The starting design is a helical minibinder of 93 residues that lays its first two helices across strands and loops of a FimD/PapC C-terminal domain-containing protein from Escherichia coli.

Target sequence: VNVGNKAIITLIQKNGEPVQFGSVVTLDSENSINSSIVADQGQVYMSGLPEEDTLIAQWGEEASQKCKTNYKLQNKTAKFSELTLQCQ

Starting binder: QYTEEQRILLFIFRQAYRMLERLLAESGDSEEFSEKDKKTLRILFRTLVDFLEDYSDEYPSLRRELKGFLKKDDFSKKDIEYAARILARFLLQ

Folding the sequences together gives this model.
């Protein structure tokens, strides 16, 4: 059951650099109509998150301008989470 | 001092303000925003409105103002300057 979890997520690319400012982040699941925008230092606020899913960050149309990361929320009782994930 | 929800709210609005300021700085003298920038603005305003609707009883005027931006197909520089002023005023409270 999706419970609408909220998180501030820091997305770091494989090369160690944060995902660039202005990138669009979506969920890979059927609920992918939700989207958000990466701000400073790879940070993005997401809401309506299921307990686990795949995030897709995109800053262009080419395959090299996208990355993905899986997440799993660890504290099921917390309404807000803070995560740092490597986006590949 | 702040609740976790208040911290998240301030983060979201501060980041939104920085995005608006960046878009204004990047536009230079142009009066029109690119299609990419308009998509960014629509997502941004949707995010703000959705968050406020979860916690909206405290900020009905702010929510109403931001919902107005969701109805727009295009954004002028004046629209974005006004949005930035709304967010800045909120953040200074």
């Amino acid at each position: 059951v999706n419970v609408g979890n909220k998180a501030i997520i820091t997305l770091i690319q494989k090369n160690g650099e944060p995902v660039q400012f202005g990138s669009v982040v979506t969920l890979d699941s059927e609920n992918s109509i939700n989207s958000s925008i990466v701000a400073d230092q790879g940070q993005v606020y997401m809401s309506g998150l299921p307990e686990e899913d795949t995030l897709i960050a995109q800053w262009g149309e080419e395959a090299s301008q996208k990355c993905k990361t899986n997440y799993k929320l660890q504290n099921k009782t917390a309404k807000f989470s803070e995560l740092t994930l490597q986006c590949q | 001092q702040y609740t976790e929800e208040q911290r998240i709210l301030l983060f979201i609005f501060r980041q939104a303000y920085r995005m608006l300021e960046r878009l204004l700085a990047e536009s230079g003298d142009s009066e029109e925003f690119s299609e990419k920038d308009k998509k960014t603005l629509r997502i941004l305003f949707r995010t703000l409105v959705d968050f406020l609707e979860d916690y909206s009883d405290e900020y009905p005027s702010l929510r109403r103002e931001l919902k107005g931006f969701l109805k727009k197909d295009d954004f002028s520089k004046k629209d974005i300057e006004y949005a930035a002023r709304i967010l800045a005023r909120f953040l200074l409270q």

Helix 1 runs from target Phe80 past Tyr45 to Asp40 and Phe21, while helix 2 covers the target strand from Ser35 to Ile37 and reaches target Lys6. All structures and outcomes here come from computational prediction and assessment of the interface, not from measurement. Each variant carries substitutions in the binder and is compared with the parent, the best design so far.

## Arg22 to Trp

What happens when Arg22, on helix 1, becomes Trp? Predicted affinity stays about level. Either side chain rests against target Phe21, so the aromatic ring finds no new partner, and Arg stays.

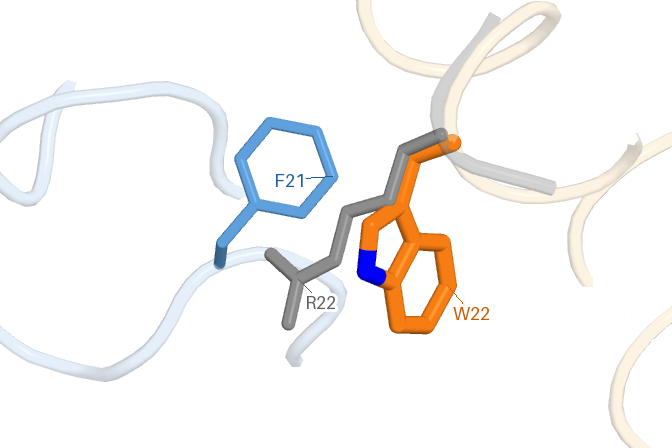
Arg22 to Trp beside target Phe21, with the old side chain gray, the new one orange and the target blue. Here and below, any dashes link polar atoms that lie close in one sampled model; the text follows the consensus of the predictions, so the two can differ.

## Ile43 to Thr

How does Ile43 to Thr fare on helix 2? It is predicted to weaken binding and is dropped. Ile spans target Ser35, Ser36 and Ile37, whereas Thr reaches only Ile37. The smaller, more polar side chain probably covers too little of this strand.

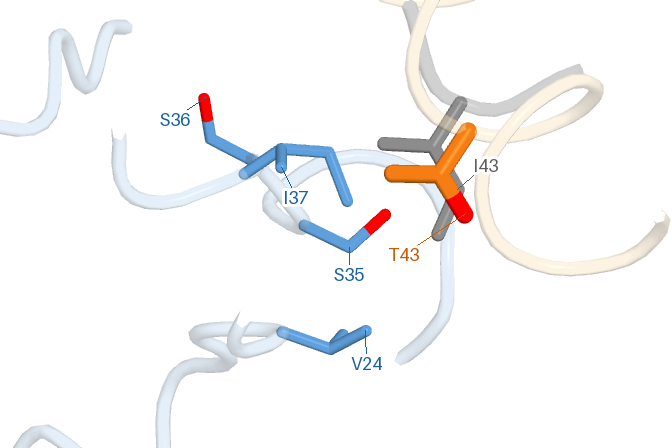
Ile43 to Thr with target Val24, Ser35, Ser36 and Ile37.

## Arg18 to Gln

Does changing Arg18 to Gln on helix 1 matter? The variant ranks alongside the parent, which is retained. A salt bridge to target Asp40 becomes a hydrogen bond, suggesting that a neutral donor can serve this carboxylate too.

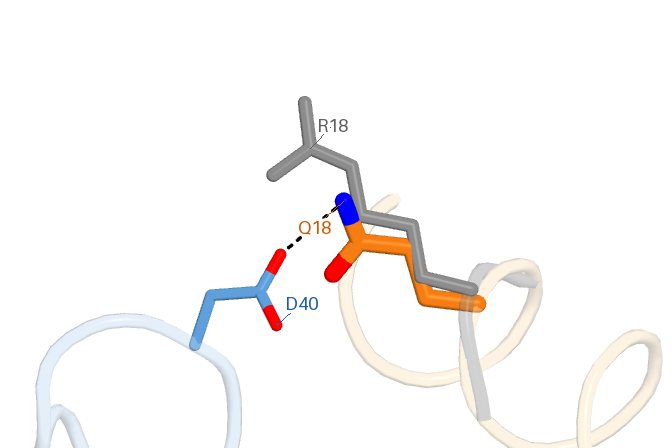
Arg18 to Gln beside target Asp40.

## Glu5 to Asp

What follows from Glu5 to Asp, early in helix 1? Expected affinity hardly moves, and Glu stays. The shorter acid gives up a salt bridge to target Lys79 and contact with Phe80, so these interactions seem to contribute little.

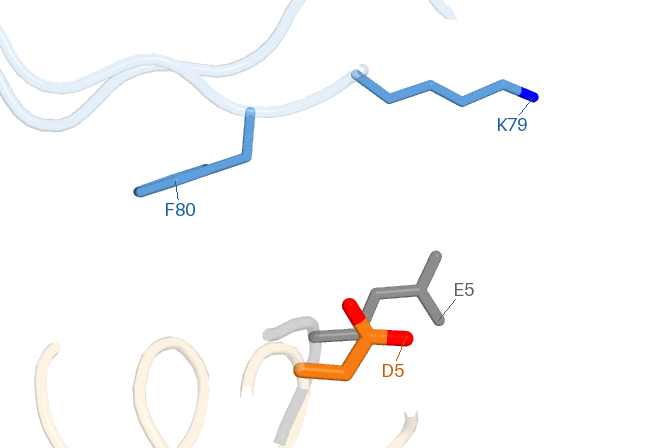
Glu5 to Asp with target Lys79 and Phe80.

## Ile43 to Tyr, Phe51 to Ile

What if helix 2 takes both Ile43 to Tyr and Phe51 to Ile? Predicted binding is much the same, so neither is kept. Tyr43 leaves target Ser35 but holds Ser36 and Ile37 and hydrogen bonds to the backbone of target Tyr45. Ile51 only grazes that tyrosine, where Phe lay against it. Gains and losses may cancel.

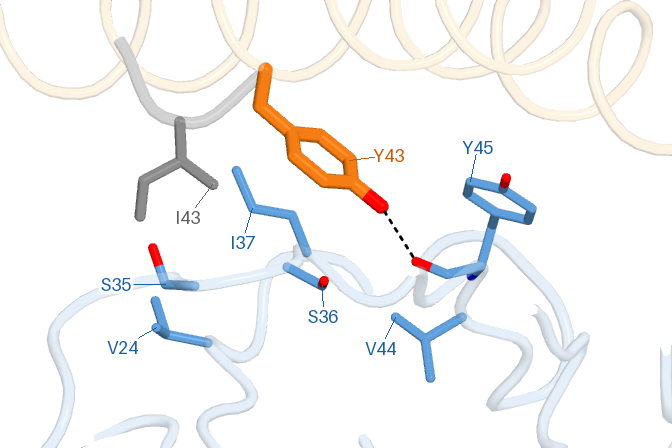
Ile43 to Tyr near target Ser36, Ile37 and Tyr45.

## Ala16 to Gln

Where does Ala16 to Gln, on helix 1, leave the design? Predicted affinity increases, and this variant becomes the parent. Neither residue makes lasting contact with the target. Binder Leu44 now meets target Ile37, so the effect may be indirect, but the contacts do not settle the cause.

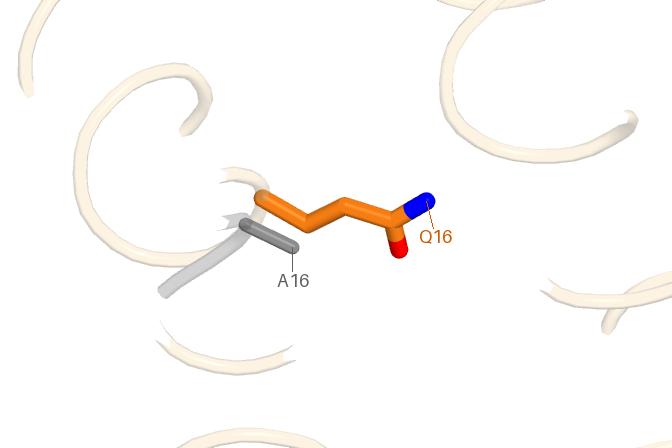
Ala16 to Gln, with no target residue near enough to show.

## Gln15 to Glu, Asp54 to Asn

How do Gln15 to Glu on helix 1 and Asp54 to Asn on helix 2 work together? They are expected to reduce affinity and are discarded. Position 15 trades a hydrogen bond to the backbone of target Ile37 for one to that of Asp40, bringing two negative charges together. Asn54 settles against target Lys6, which Asp only brushes in this parent. Repulsion is a plausible cause, though neither substitution is tested alone.

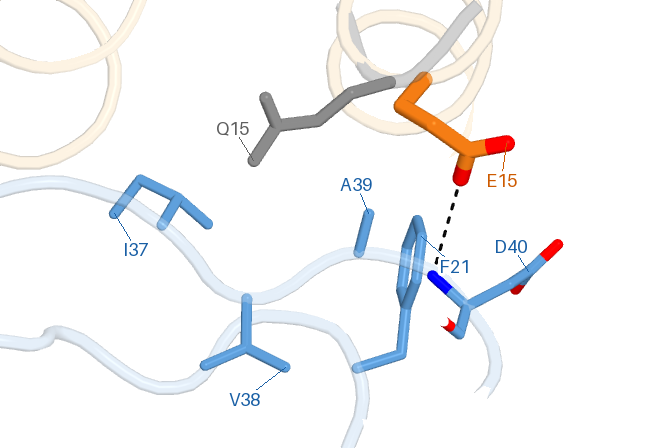
Gln15 to Glu near target Ile37, Ala39 and Asp40.

## Phe11 to Tyr

What does Phe11 to Tyr, one added hydroxyl on helix 1, do? The variant ranks lower, so Phe remains. Phe lies against target Ala39, Gln43, Val44 and Tyr45, while Tyr keeps only Gln43, to which it hydrogen bonds. That bond apparently cannot repay the lost packing.

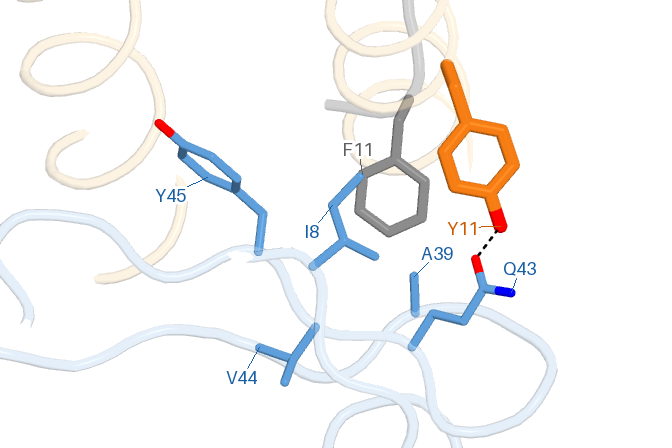
Phe11 to Tyr among target Ile8, Ala39, Gln43, Val44 and Tyr45.

## Phe51 to Ser

And if Phe51, on helix 2, becomes Ser? Predicted affinity is about unchanged, and the parent stands. Ser loses target Phe80 and scarcely reaches Tyr45. The binder shifts, however, and its Phe11 gains contact with target Ile8, which may compensate.

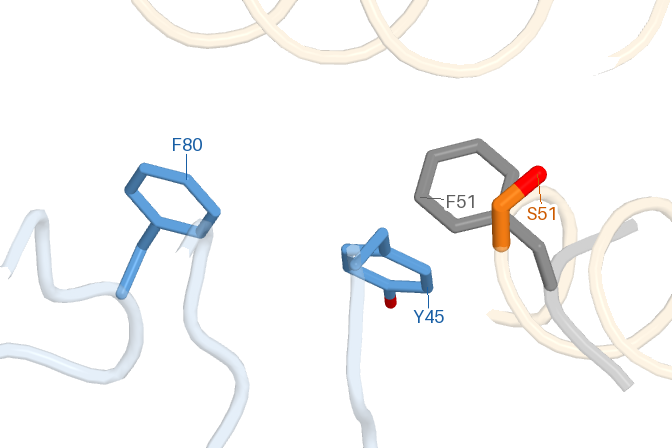
Phe51 to Ser with target Tyr45 and Phe80.

## Gln15 to Arg, Arg18 to Asn

What comes of pairing Gln15 to Arg with Arg18 to Asn? Predicted affinity decreases sharply, and both are rejected. In the parent, Gln15 meets target Ala39 and the Ile37 backbone, and Arg18 touches target Phe21 while pairing with Asp40. The variant cannot be placed reliably on the target, so there are no new contacts to explain the loss.

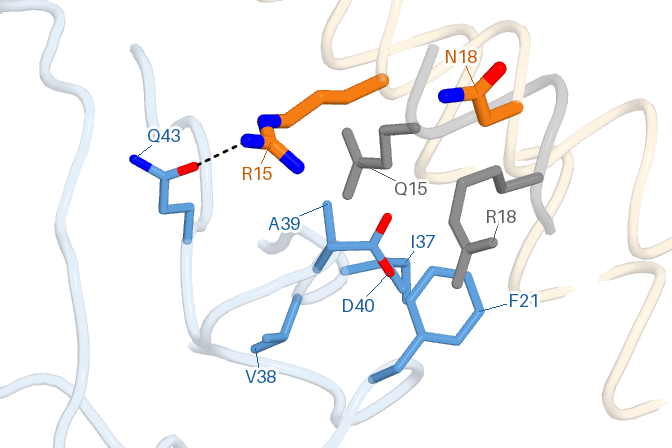
Gln15 to Arg and Arg18 to Asn near target Phe21, Ile37, Ala39 and Asp40.

## Met19 to Ile

How does helix 1 respond to Met19 to Ile? The substitution is predicted to strengthen binding and joins Gln16 in the parent. Met touches only target Phe21 in the preceding parent, whereas Ile also reaches Ile37 and Ala39. A branched, less flexible side chain seems to fit this nonpolar patch more snugly.

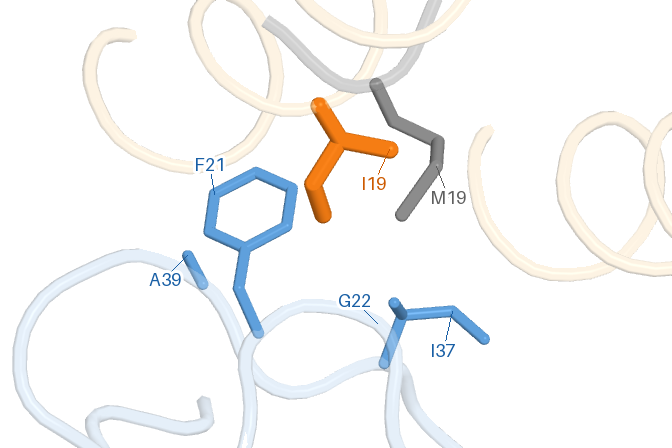
Met19 to Ile with target Phe21, Gly22, Ile37 and Ala39.

## Arg7 to Met

Does Arg7 to Met, on helix 1, alter the ranking? It makes no appreciable difference, and Arg stays. The salt bridge to target Glu82 disappears and Met finds no stable partner, so this charge pair looks dispensable.

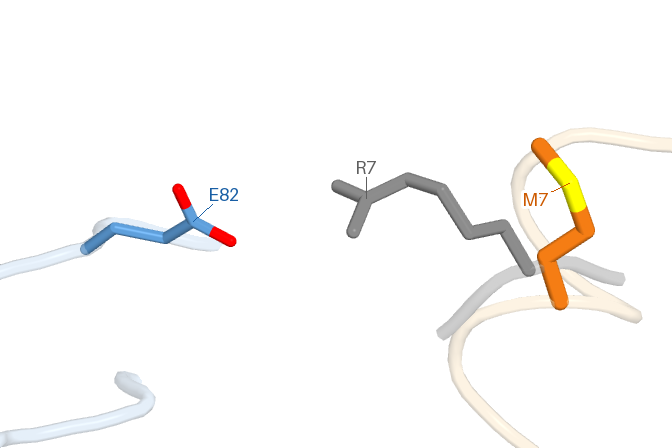
Arg7 to Met beside target Glu82.

## Ile8 to Leu, Ile12 to Val

What about Ile8 to Leu with Ile12 to Val, a turn apart on helix 1? The pair is expected to enhance affinity, and both pass into the parent. Binder position 8, touching only target Phe80 beforehand, now also reaches target Ile8 and Tyr45. Val12 maintains its predecessor's contact with that tyrosine. Broader hydrophobic packing probably helps, but the credit belongs to the pair.

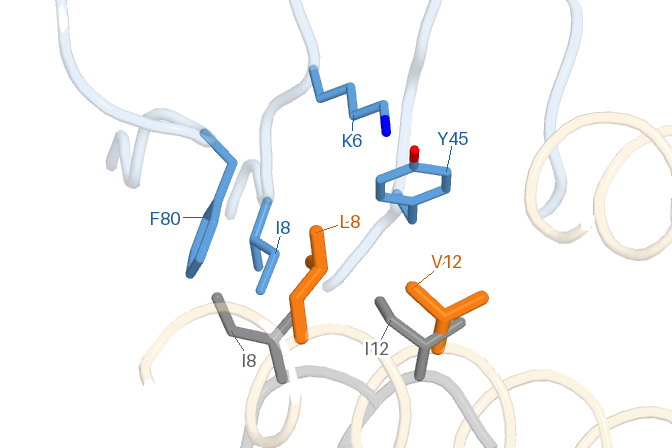
Binder Ile8 to Leu and Ile12 to Val with target Lys6, Ile8, Tyr45 and Phe80.

## Phe11 to Val, Ile43 to Thr

Where does Phe11 to Val combined with Ile43 to Thr rank? It ranks far lower and is set aside. Val11 keeps target Ile8 but loses Gln43, Thr43 loses target Val24 and Ser35, and binder Leu8 comes off target Tyr45. Thr43 alone is unfavorable in the starting design, and shrinking side chains on both helices may compound the cost.

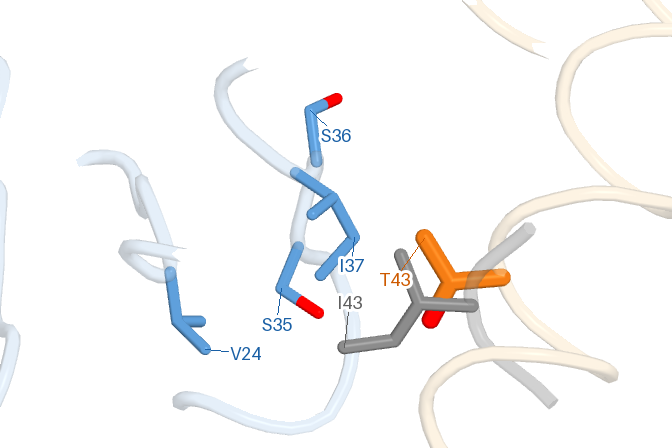
Ile43 to Thr facing target Val24, Ser35, Ser36 and Ile37.

## Phe90 to Tyr

What effect has Phe90 to Tyr, on helix 4? Expected affinity holds steady, and the parent is unchanged. Neither ring has a persistent target contact, so the hydroxyl presumably has nothing to offer the interface.

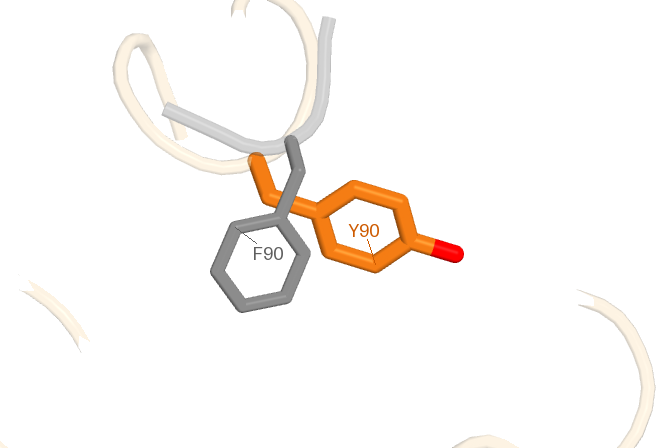
Phe90 to Tyr, with no target residue close enough to draw.

## Arg18 to Glu, Ile43 to Leu

How does the design take Arg18 to Glu plus Ile43 to Leu? The combination is predicted to weaken binding greatly and is not kept. Glu18 puts a negative charge beside target Asp40, where Arg forms a salt bridge, and Leu43 loses target Val24 and Ser36. Either could hurt, and a new bridge from binder Arg22 to target Asp40 does not rescue the variant.

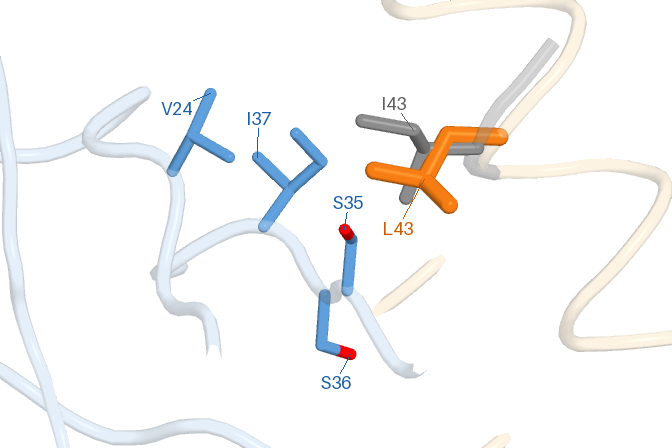
Ile43 to Leu with target Val24, Ser35, Ser36 and Ile37.

## Lys39 to Phe, Thr47 to Ile

What do Lys39 to Phe and Thr47 to Ile do on helix 2? Predicted affinity remains similar, so neither is adopted. Phe39 reaches target Val24, where Lys has no regular partner, and Ile47 adds target Ser36 while keeping Tyr45. The contacts do not explain why this extra packing earns nothing.

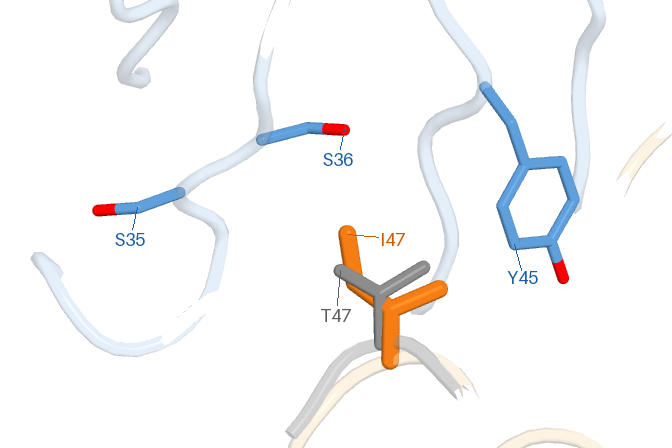
Thr47 to Ile with target Ser35, Ser36 and Tyr45.

## Arg22 to Trp, Thr47 to Ile

What if Thr47 to Ile comes with Arg22 to Trp instead? The variant ranks about even with the parent, which stays. Trp22 touches target Gly22 as well as Phe21, and Ile47 again adds target Ser36. More contact evidently need not mean higher predicted affinity.

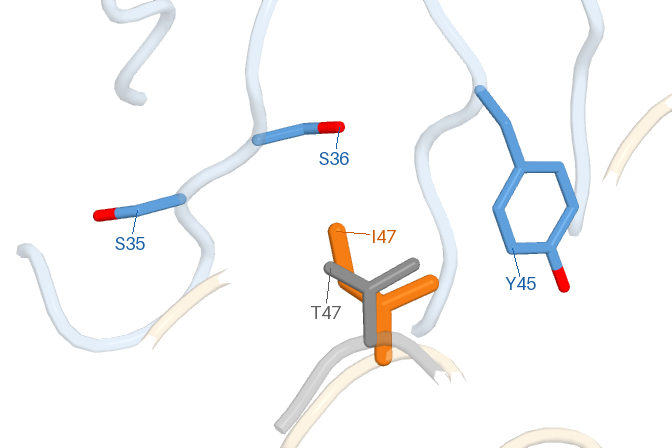
Thr47 to Ile beside target Ser35, Ser36 and Tyr45.

## The design and its target

The best design overall carries Ile8 to Leu, Ile12 to Val, Ala16 to Gln and Met19 to Ile. It ranks far higher than the start, and its interface is predicted with confidence.

Final binder: QYTEEQRLLLFVFRQQYRILERLLAESGDSEEFSEKDKKTLRILFRTLVDFLEDYSDEYPSLRRELKGFLKKDDFSKKDIEYAARILARFLLQ

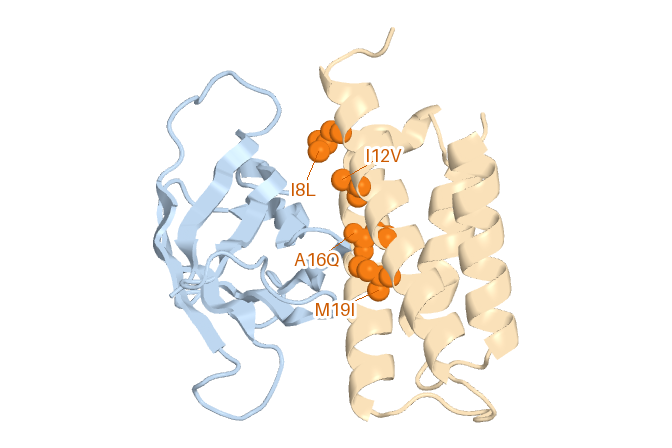
The final complex, with the target pale blue, the binder pale orange and side chains that differ from the start as orange spheres.

What, then, does this target want? The predictions favor well-fitted nonpolar side chains in two areas. Binder Leu8, Phe11 and Val12 cover the surface formed by target Ile8, Gln43, Tyr45 and Phe80, while binder Ile19 and Ile43 share target Ile37 and extend to Phe21 and Val24, respectively. Near target Asp40, they favor neutral Gln at binder position 15 and a hydrogen bond donor, Arg or Gln, at 18. Binder Gln16 is preferred to Ala despite lacking a steady contact.

The predictions argue against Tyr at binder position 11 and Thr at 43. Less certainly, since the evidence comes from paired substitutions, they disfavor acids at 15 or 18, Arg15 with Asn18, Val11 and Leu43. Salt bridges from positions 5 and 7, the ring at 51 and extra hydrophobic bulk at 22, 39 or 47 make little predicted difference.